Q: A glutamate on a helix near the target's C-terminus lies between the two chains of this antibody Fv. The target is a bacterial cupin type-2 domain-containing protein.

Target sequence: MRNEAMQPKNVHALTAKIVRGSDSYVAEQGSVYRSGVSAESVGSSMLWLGTISLPAGRRTSAHRHRGHETALLMTAGKEIEIWSGAALERCETVLPGDYLFIPAGVPHVAVNRSTENAEFLGARNDPAANESVVLMPELDEIVP

Starting design: VH: EVQLVESGGGLVQPGGSLRLSCAASGYDFDYSVSHWVRQAPGKGLEWVGYNLQLRGKINYNEKFKGRFTISSDKSKNTAYLQMNSLRAEDTAVYYCSRFDLLTLEQYWGQGTLVTVSS VL: DIQMTQSPSSLSASVGDRVTITCRASQAISKYLAWYQQKPGKAPKLLIYSADYLQTGVPSRFSGSGSGTDFTLTISSLQPEDFATYYCQEARGGRYTFGQGTKVEIK

This is the structural model for those sequences.
Amino acid sequence: MRNEAMQPKNVHALTAKIVRGSDSYVAEQGSVYRSGVSAESVGSSMLWLGTISLPAGRRTSAHRHRGHETALLMTAGKEIEIWSGAALERCETVLPGDYLFIPAGVPHVAVNRSTENAEFLGARNDPAANESVVLMPELDEIVP
Amino acid sequence: EVQLVESGGGLVQPGGSLRLSCAASGYDFDYSVSHWVRQAPGKGLEWVGYNLQLRGKINYNEKFKGRFTISSDKSKNTAYLQMNSLRAEDTAVYYCSRFDLLTLEQYWGQGTLVTVSS
Amino acid sequence: DIQMTQSPSSLSASVGDRVTITCRASQAISKYLAWYQQKPGKAPKLLIYSADYLQTGVPSRFSGSGSGTDFTLTISSLQPEDFATYYCQEARGGRYTFGQGTKVEIK
């Protein structure tokens, strides 16, 4: 825990913030995001929390994140495949109720081969609403 | 320290064949993407193909499919480019390049000249 | 097939100048774009990947921008070692296409 050494000159104190409804956007890697808690919405300095949808029959681009970790809870849908590793050598199935952790720097692809949207609650230790990703074109053709 | 050394270039007659080699040291062969890129004299860069070593996935520029074959020998840490039915327009410097999937570094050889003429 | 067109084909500039090179893809390629530098008699060197990420060891005066079809390489203050030919390269779909190159010459 940190001690706060300075009293603000301004009497405005921080309060809890509520985010109600947000617009969706398509992330660079292809999934659909709705940002809840972000730097842009509430002034978060460290955290992002939002929902992520991978539409039926869709997949993400192969990608990695340079500096942040991602944690996900699958909240709806049938199943997805998560491919991961430096050459995408690992493939695992994710079901509703499962938690998924994606370390910083690890290439990955999510694939929804089902007929239902897959929905996730996601968190990352990067507060920006738009996630920065490094695309991995050499790996895009590995995942059928 | 990573080094890539191309060899096997030289003068060859039209219709002939050559095999280029790219010997590597100082990195993990399996976790690499090996590219071949060529450059005709005074011209720009042209991608030939790649081999994603661990997965055995090979892609070619369609222009060369059927005449050029990419392969590798893990025990020698060497990538190969077999060039058949060579034509004058194949005259170029041929570079090998390796992208290391673990370190995310890219390495290039200094190139080997192939001259196709009578 | 995707065609990559660079502009200009060549330019002359002085040390300290801001230099901008553009690259246009014939189809949308998201951020599947890299920039390379090549000096005479040398192998190409990767500068920028994923349109705007700087490769390790590349000076911060280099930057990339763009998404979709239009991309830019910027050198904020040209140095003597930056006189070279620059290539963009798209990588969408497991195929790789270089632009025709832009030669940056000393004025």

How should I read the trials?

A: All structures and binding outcomes here are computed, with no experiment behind them. That glutamate is target E138, initially against heavy-chain V33 and light-chain Y96. Numbering is sequential along each chain, and each trial is compared with the best design so far.

Q: What do heavy-chain L54G and R55P do?

A: Predicted affinity falls sharply. L54 packs against target A87, while R55 hydrogen-bonds to the backbone of A87 and L88 and touches I142. The variant has no reliable placement. Proline cannot donate those bonds and may distort CDR-H2, though the glycine could share the blame.

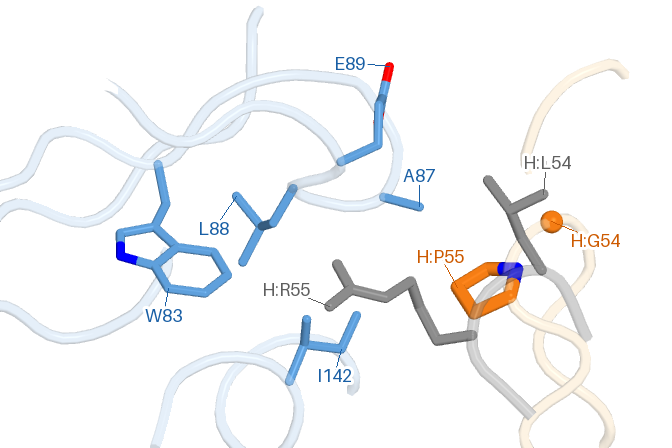
Heavy-chain L54G and R55P near target A87, L88 and I142, with old side chains gray, new ones orange and target residues blue. These views use one predicted model apiece and draw its polar contacts as dashes; the description keeps to bonds found in a majority of the models.

Q: And heavy-chain Y31D with light-chain Y53M?

A: The pair is expected to reduce affinity greatly. Y31 contacts target A86 and hydrogen-bonds to E89; Y53 lies against R66 and V134 and bonds to S132. No dependable complex emerges, but aspartate could plausibly repel E89, and methionine lacks tyrosine's hydroxyl.

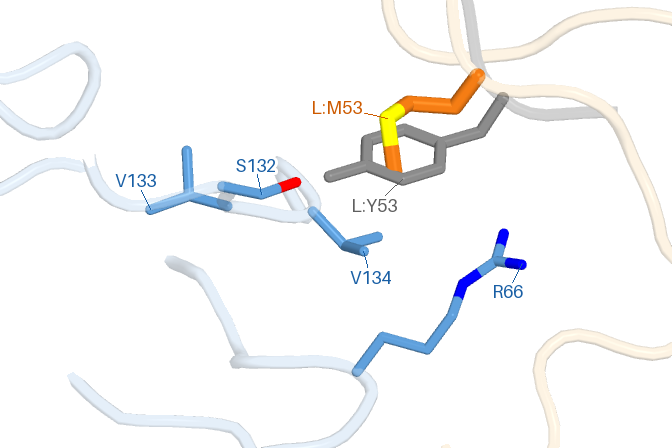
Light-chain Y53M beside target R66, S132 and V134.

Q: How about light-chain G93E and G94R?

A: They are predicted to impair binding. Both glycines only graze target E141, and the variant's position is uncertain. CDR-L3 may need glycine's flexibility at 94, or E93 may repel E141.

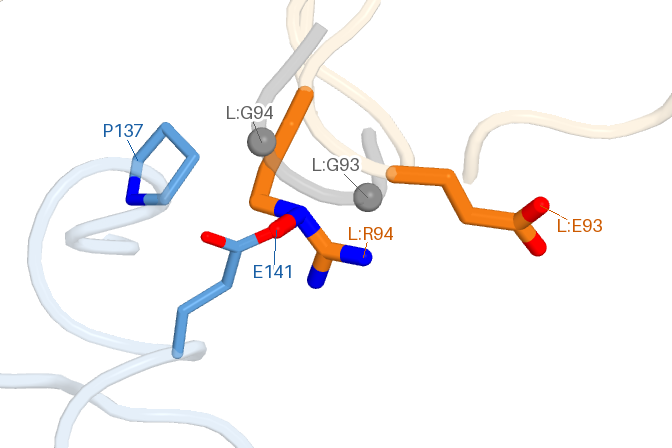
Light-chain G93E and G94R near target P137 and E141.

Q: What happens with heavy-chain Y50P?

A: Predicted affinity drops steeply, leaving no trustworthy pose. Y50 hardly touches target E138, so lost contact explains little. Proline probably disturbs the strand supporting CDR-H2.

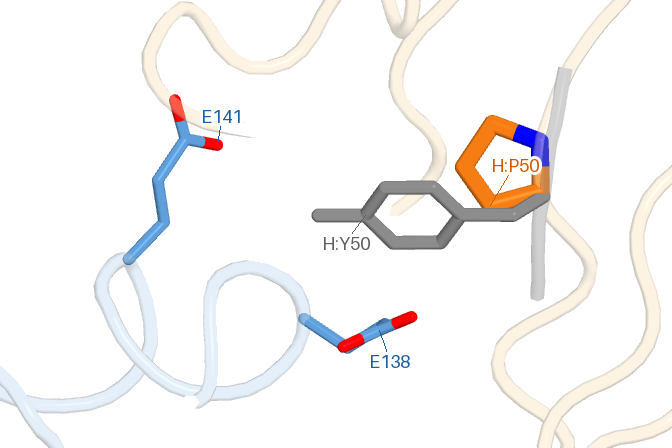
Heavy-chain Y50P, laid onto the earlier pose, near target E138 and E141.

Q: What about heavy-chain Y31L and L52W?

A: Together they are predicted to impair binding severely. Leucine cannot keep Y31's hydrogen bond to target E89, and tryptophan may be too bulky where L52 meets L139 and I142. Without a reliable complex, both explanations are tentative.

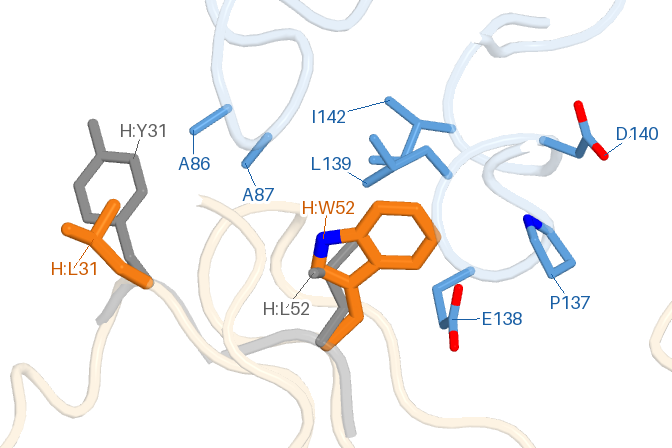
Heavy-chain Y31L and L52W, laid onto the earlier pose, near target A86, L139 and I142.

Q: Heavy-chain F99K and L102F, plus light-chain Y32E?

A: A large fall in affinity is predicted, with no settled pose. F99 only brushes target M136 and E138, as L102 does A86. Y32, however, hydrogen-bonds to S61 and D140 and packs against L135, P137 and D140. Replacing that ring with a negative charge beside D140 is a likely culprit, though not isolated.

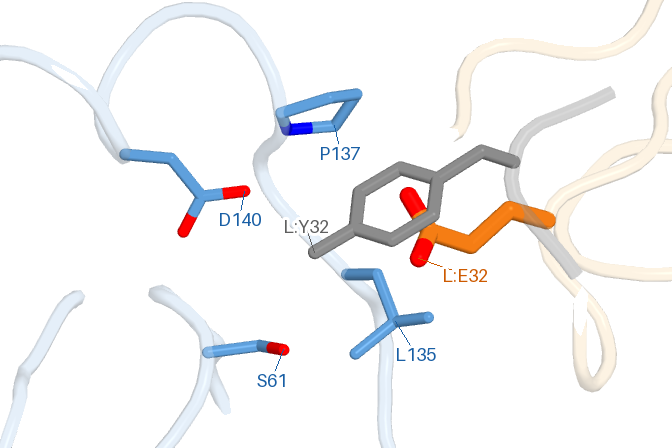
Light-chain Y32E among target S61, L135, P137 and D140.

Q: What does heavy-chain L104S do?

A: It is expected to enhance affinity. Leucine's packing against target R64 gives way to faint contact with M136. Elsewhere, light-chain D52 gains a salt bridge to R66 and S50 meets V134, while heavy-chain Y31 loses A86 and E89. Any benefit seems to come from this resettling. The variant becomes the best design so far.

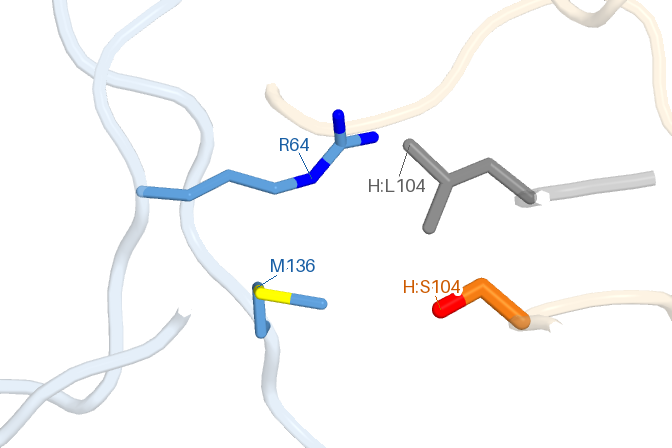
Heavy-chain L104S near target R64 and M136.

Q: And light-chain Y49F, D52Y and Y96I?

A: Predicted affinity falls a long way, and the complex cannot be placed reliably. Y49 now hydrogen-bonds to target R64 and rests on V134, D52 pairs with R66, and Y96 skims P137 and E138. Removing both the hydroxyl at 49 and the charge at 52 may leave those arginines poorly partnered.

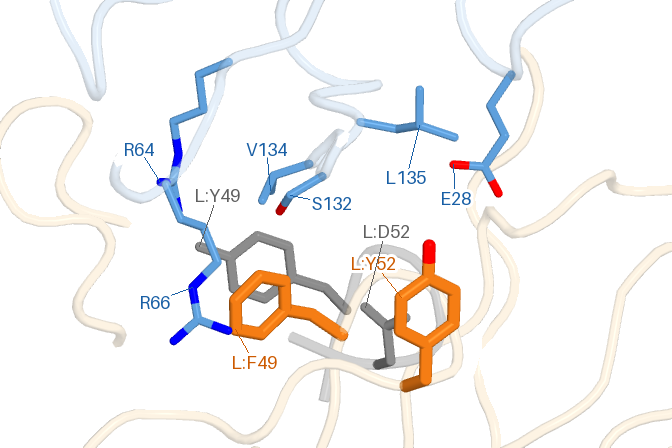
Light-chain Y49F and D52Y near target R64, R66 and V134.

Q: What about heavy-chain S104L with light-chain A91Q?

A: This is predicted to improve binding, and both edits carry forward. L104 regains target R64, heavy-chain L101 adds a backbone hydrogen bond to it, and L102 packs against A86. With leucine restored, only A91Q separates this design from the start, so it earns that net gain. Both alanine and glutamine contact P137, leaving the reason unclear.

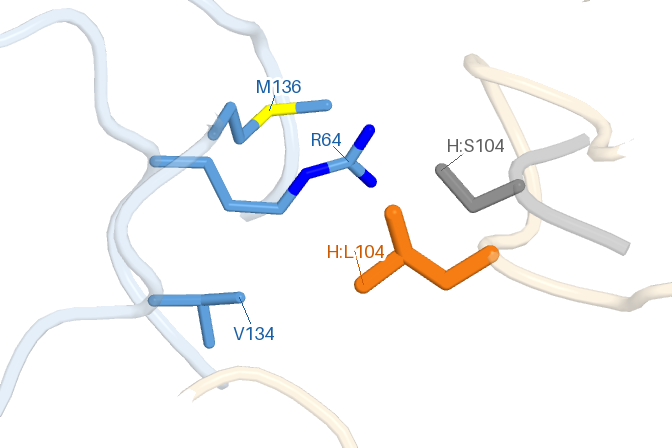
Heavy-chain S104L near target R64 and M136, with the old binder laid onto the new pose.

Q: How does heavy-chain R55Y fare?

A: Predicted affinity is essentially unchanged, and R55 stays. Tyrosine keeps the hydrogen bond to target A87's backbone and the contact with I142, loses the bond to L88, and packs against A87. A long hydrogen-bond donor apparently serves here even without a charge.

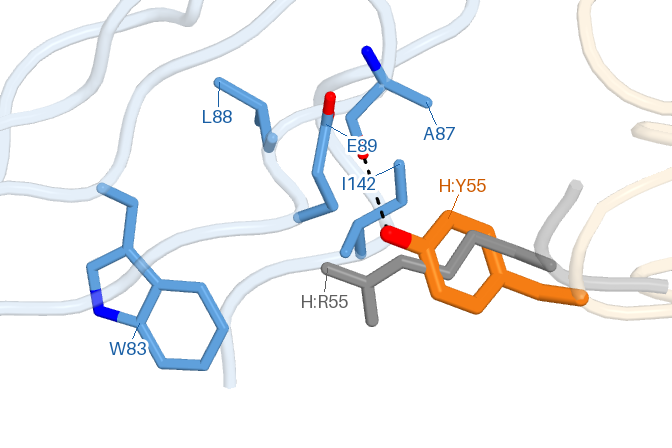
Heavy-chain R55Y beside target A87, L88 and I142.

Q: And heavy-chain L101K?

A: It is expected to reduce affinity drastically, with no credible pose. L101 packs against target E138, and its backbone bonds to R64. Lysine might seem to suit the glutamate, but burying a charge near R64, M136 and L139 is probably costly.

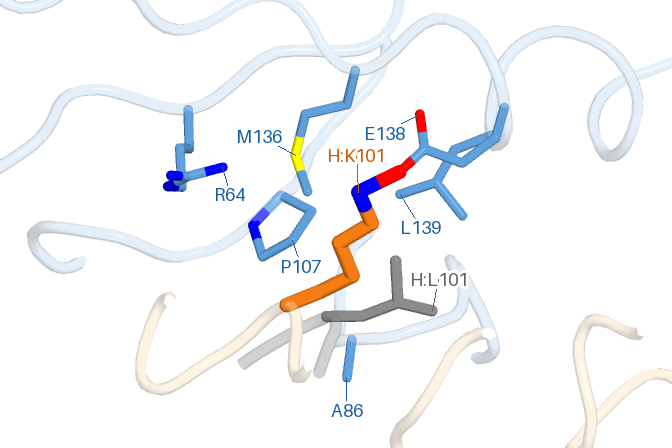
Heavy-chain L101K near target R64, M136, E138 and L139.

Q: What about heavy-chain L101F with light-chain Y49V and Y53Q?

A: Predicted binding holds about level, so none is kept. F101 loses the R64 bond but packs against target A86, M136 and L139, consistent with a hydrophobic preference. V49 gives up tyrosine's packing on V134 and E138 and its hydrogen bond to E138, while Q53 retains V134. Gains and losses may cancel.

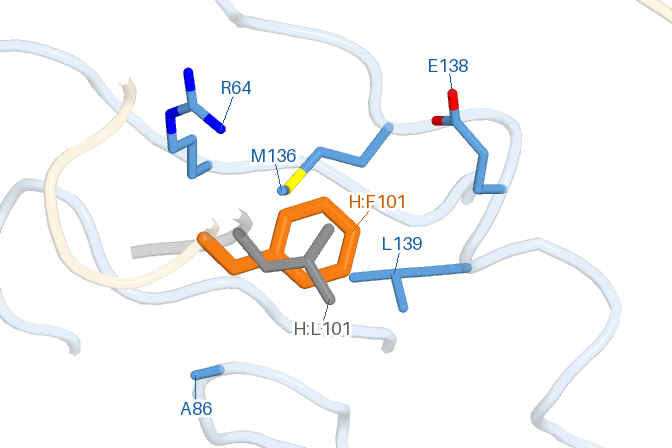
Heavy-chain L101F among target A86, M136 and L139.

Q: Heavy-chain F99L with light-chain Y53L and G93K?

A: Predicted affinity rises, giving a new best design so far. L99 largely withdraws from target E138, L53 keeps tyrosine's contact with V134, and K93, like the glycine, only grazes E141. Heavy-chain H35 now hydrogen-bonds to E138 and Y50 to its backbone, although K57 loses its salt bridge to E141. The smaller residue at 99 may make room for E138, but no edit is isolated.

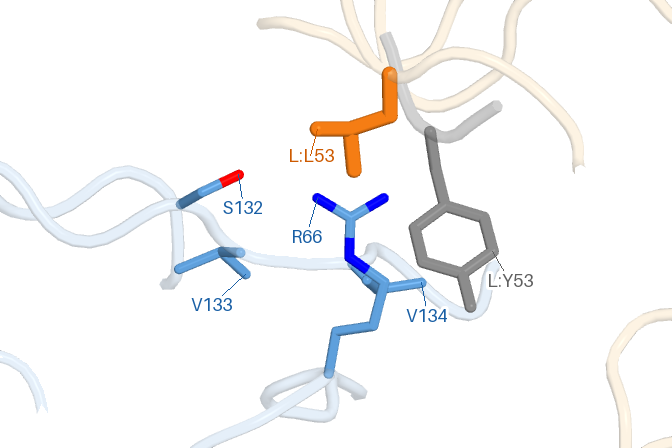
Light-chain Y53L beside target R66 and V134.

Q: What do heavy-chain Y31K and light-chain Q91L do?

A: They are predicted to impair binding. Y31 packs against target A86 and A87 and bonds to E89, whereas lysine scarcely reaches A86 or E89, despite the latter's opposite charge. L91 still contacts P137, but light-chain Y96 loses its packing there. Either edit could be responsible.

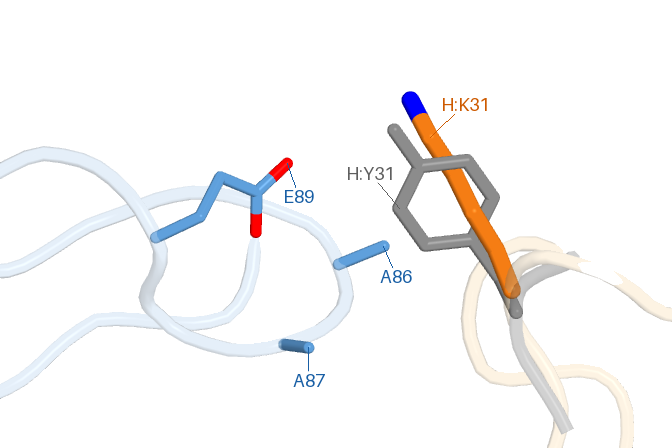
Heavy-chain Y31K near target A86, A87 and E89.

Q: And heavy-chain L102I with light-chain Y96F?

A: These are expected to enhance affinity, and both are kept. Position 102 trades packing on target A86 for a backbone hydrogen bond to R64, and heavy-chain L101 gains L139. F96 still covers P137 and E138 without tyrosine's bond to the E138 backbone, suggesting the ring matters more than the hydroxyl.

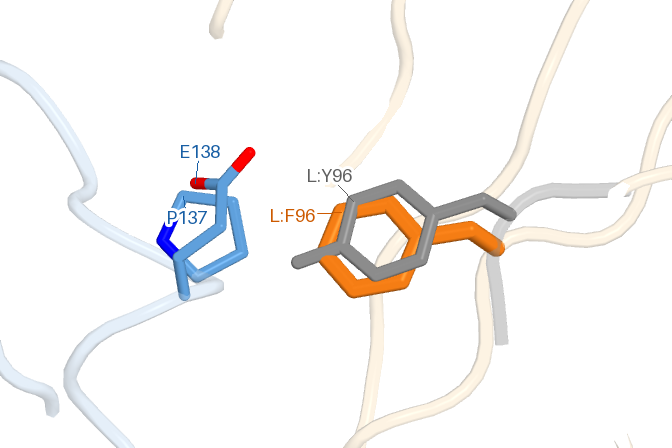
Light-chain Y96F against target P137 and E138.

Q: How about heavy-chain R55I with light-chain Y32N?

A: Predicted affinity falls heavily. I55 keeps target I142 but loses arginine's hydrogen bonds to the A87 and L88 backbone. N32 just brushes L135, giving up tyrosine's bonds to S61 and D140 and its packing. Both losses probably matter.

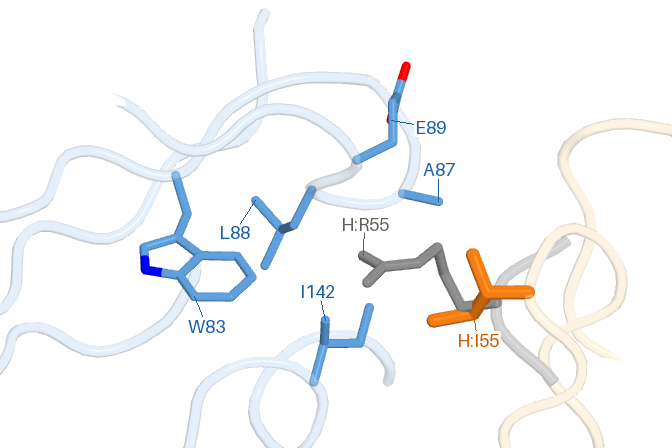
Heavy-chain R55I near target A87, L88 and I142.

Q: Which design comes out best overall?

A: The one with heavy-chain F99L and L102I and light-chain Y53L, A91Q, G93K and Y96F. Its interface is modelled with confidence, and its predicted binding is far better than the start's.

Final design: VH: EVQLVESGGGLVQPGGSLRLSCAASGYDFDYSVSHWVRQAPGKGLEWVGYNLQLRGKINYNEKFKGRFTISSDKSKNTAYLQMNSLRAEDTAVYYCSRLDLITLEQYWGQGTLVTVSS VL: DIQMTQSPSSLSASVGDRVTITCRASQAISKYLAWYQQKPGKAPKLLIYSADLLQTGVPSRFSGSGSGTDFTLTISSLQPEDFATYYCQEQRKGRFTFGQGTKVEIK

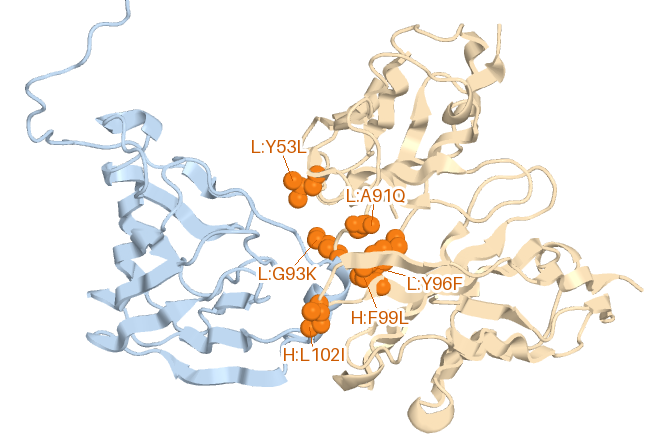
The final complex, with the target pale blue, the binder pale orange and side chains that differ from the start as orange spheres.

Q: What does this target want from a binder?

A: The predictions favor enclosing the helix from target P137 to I142. Heavy-chain H35 and Y50 hydrogen-bond to E138, light-chain F96 and Q91 cover P137, and heavy-chain L52 meets I142. Light-chain Y32 supplies both a ring and a hydroxyl around S61, L135 and D140.

At the target's A86 to L88 loop, they favor tyrosine at heavy-chain 31 and a long donor, arginine or tyrosine, at 55. Heavy-chain 101 suits a hydrophobic side chain, with the CDR-H3 backbone bonding to target R64. Light-chain 53 can meet V134 without a ring.

They disfavor proline at heavy-chain 50 and lysine at 101. On the weaker evidence of combined edits, they also disfavor proline or isoleucine at heavy-chain 55, tryptophan at 52, and replacing heavy-chain Y31 or light-chain Y32.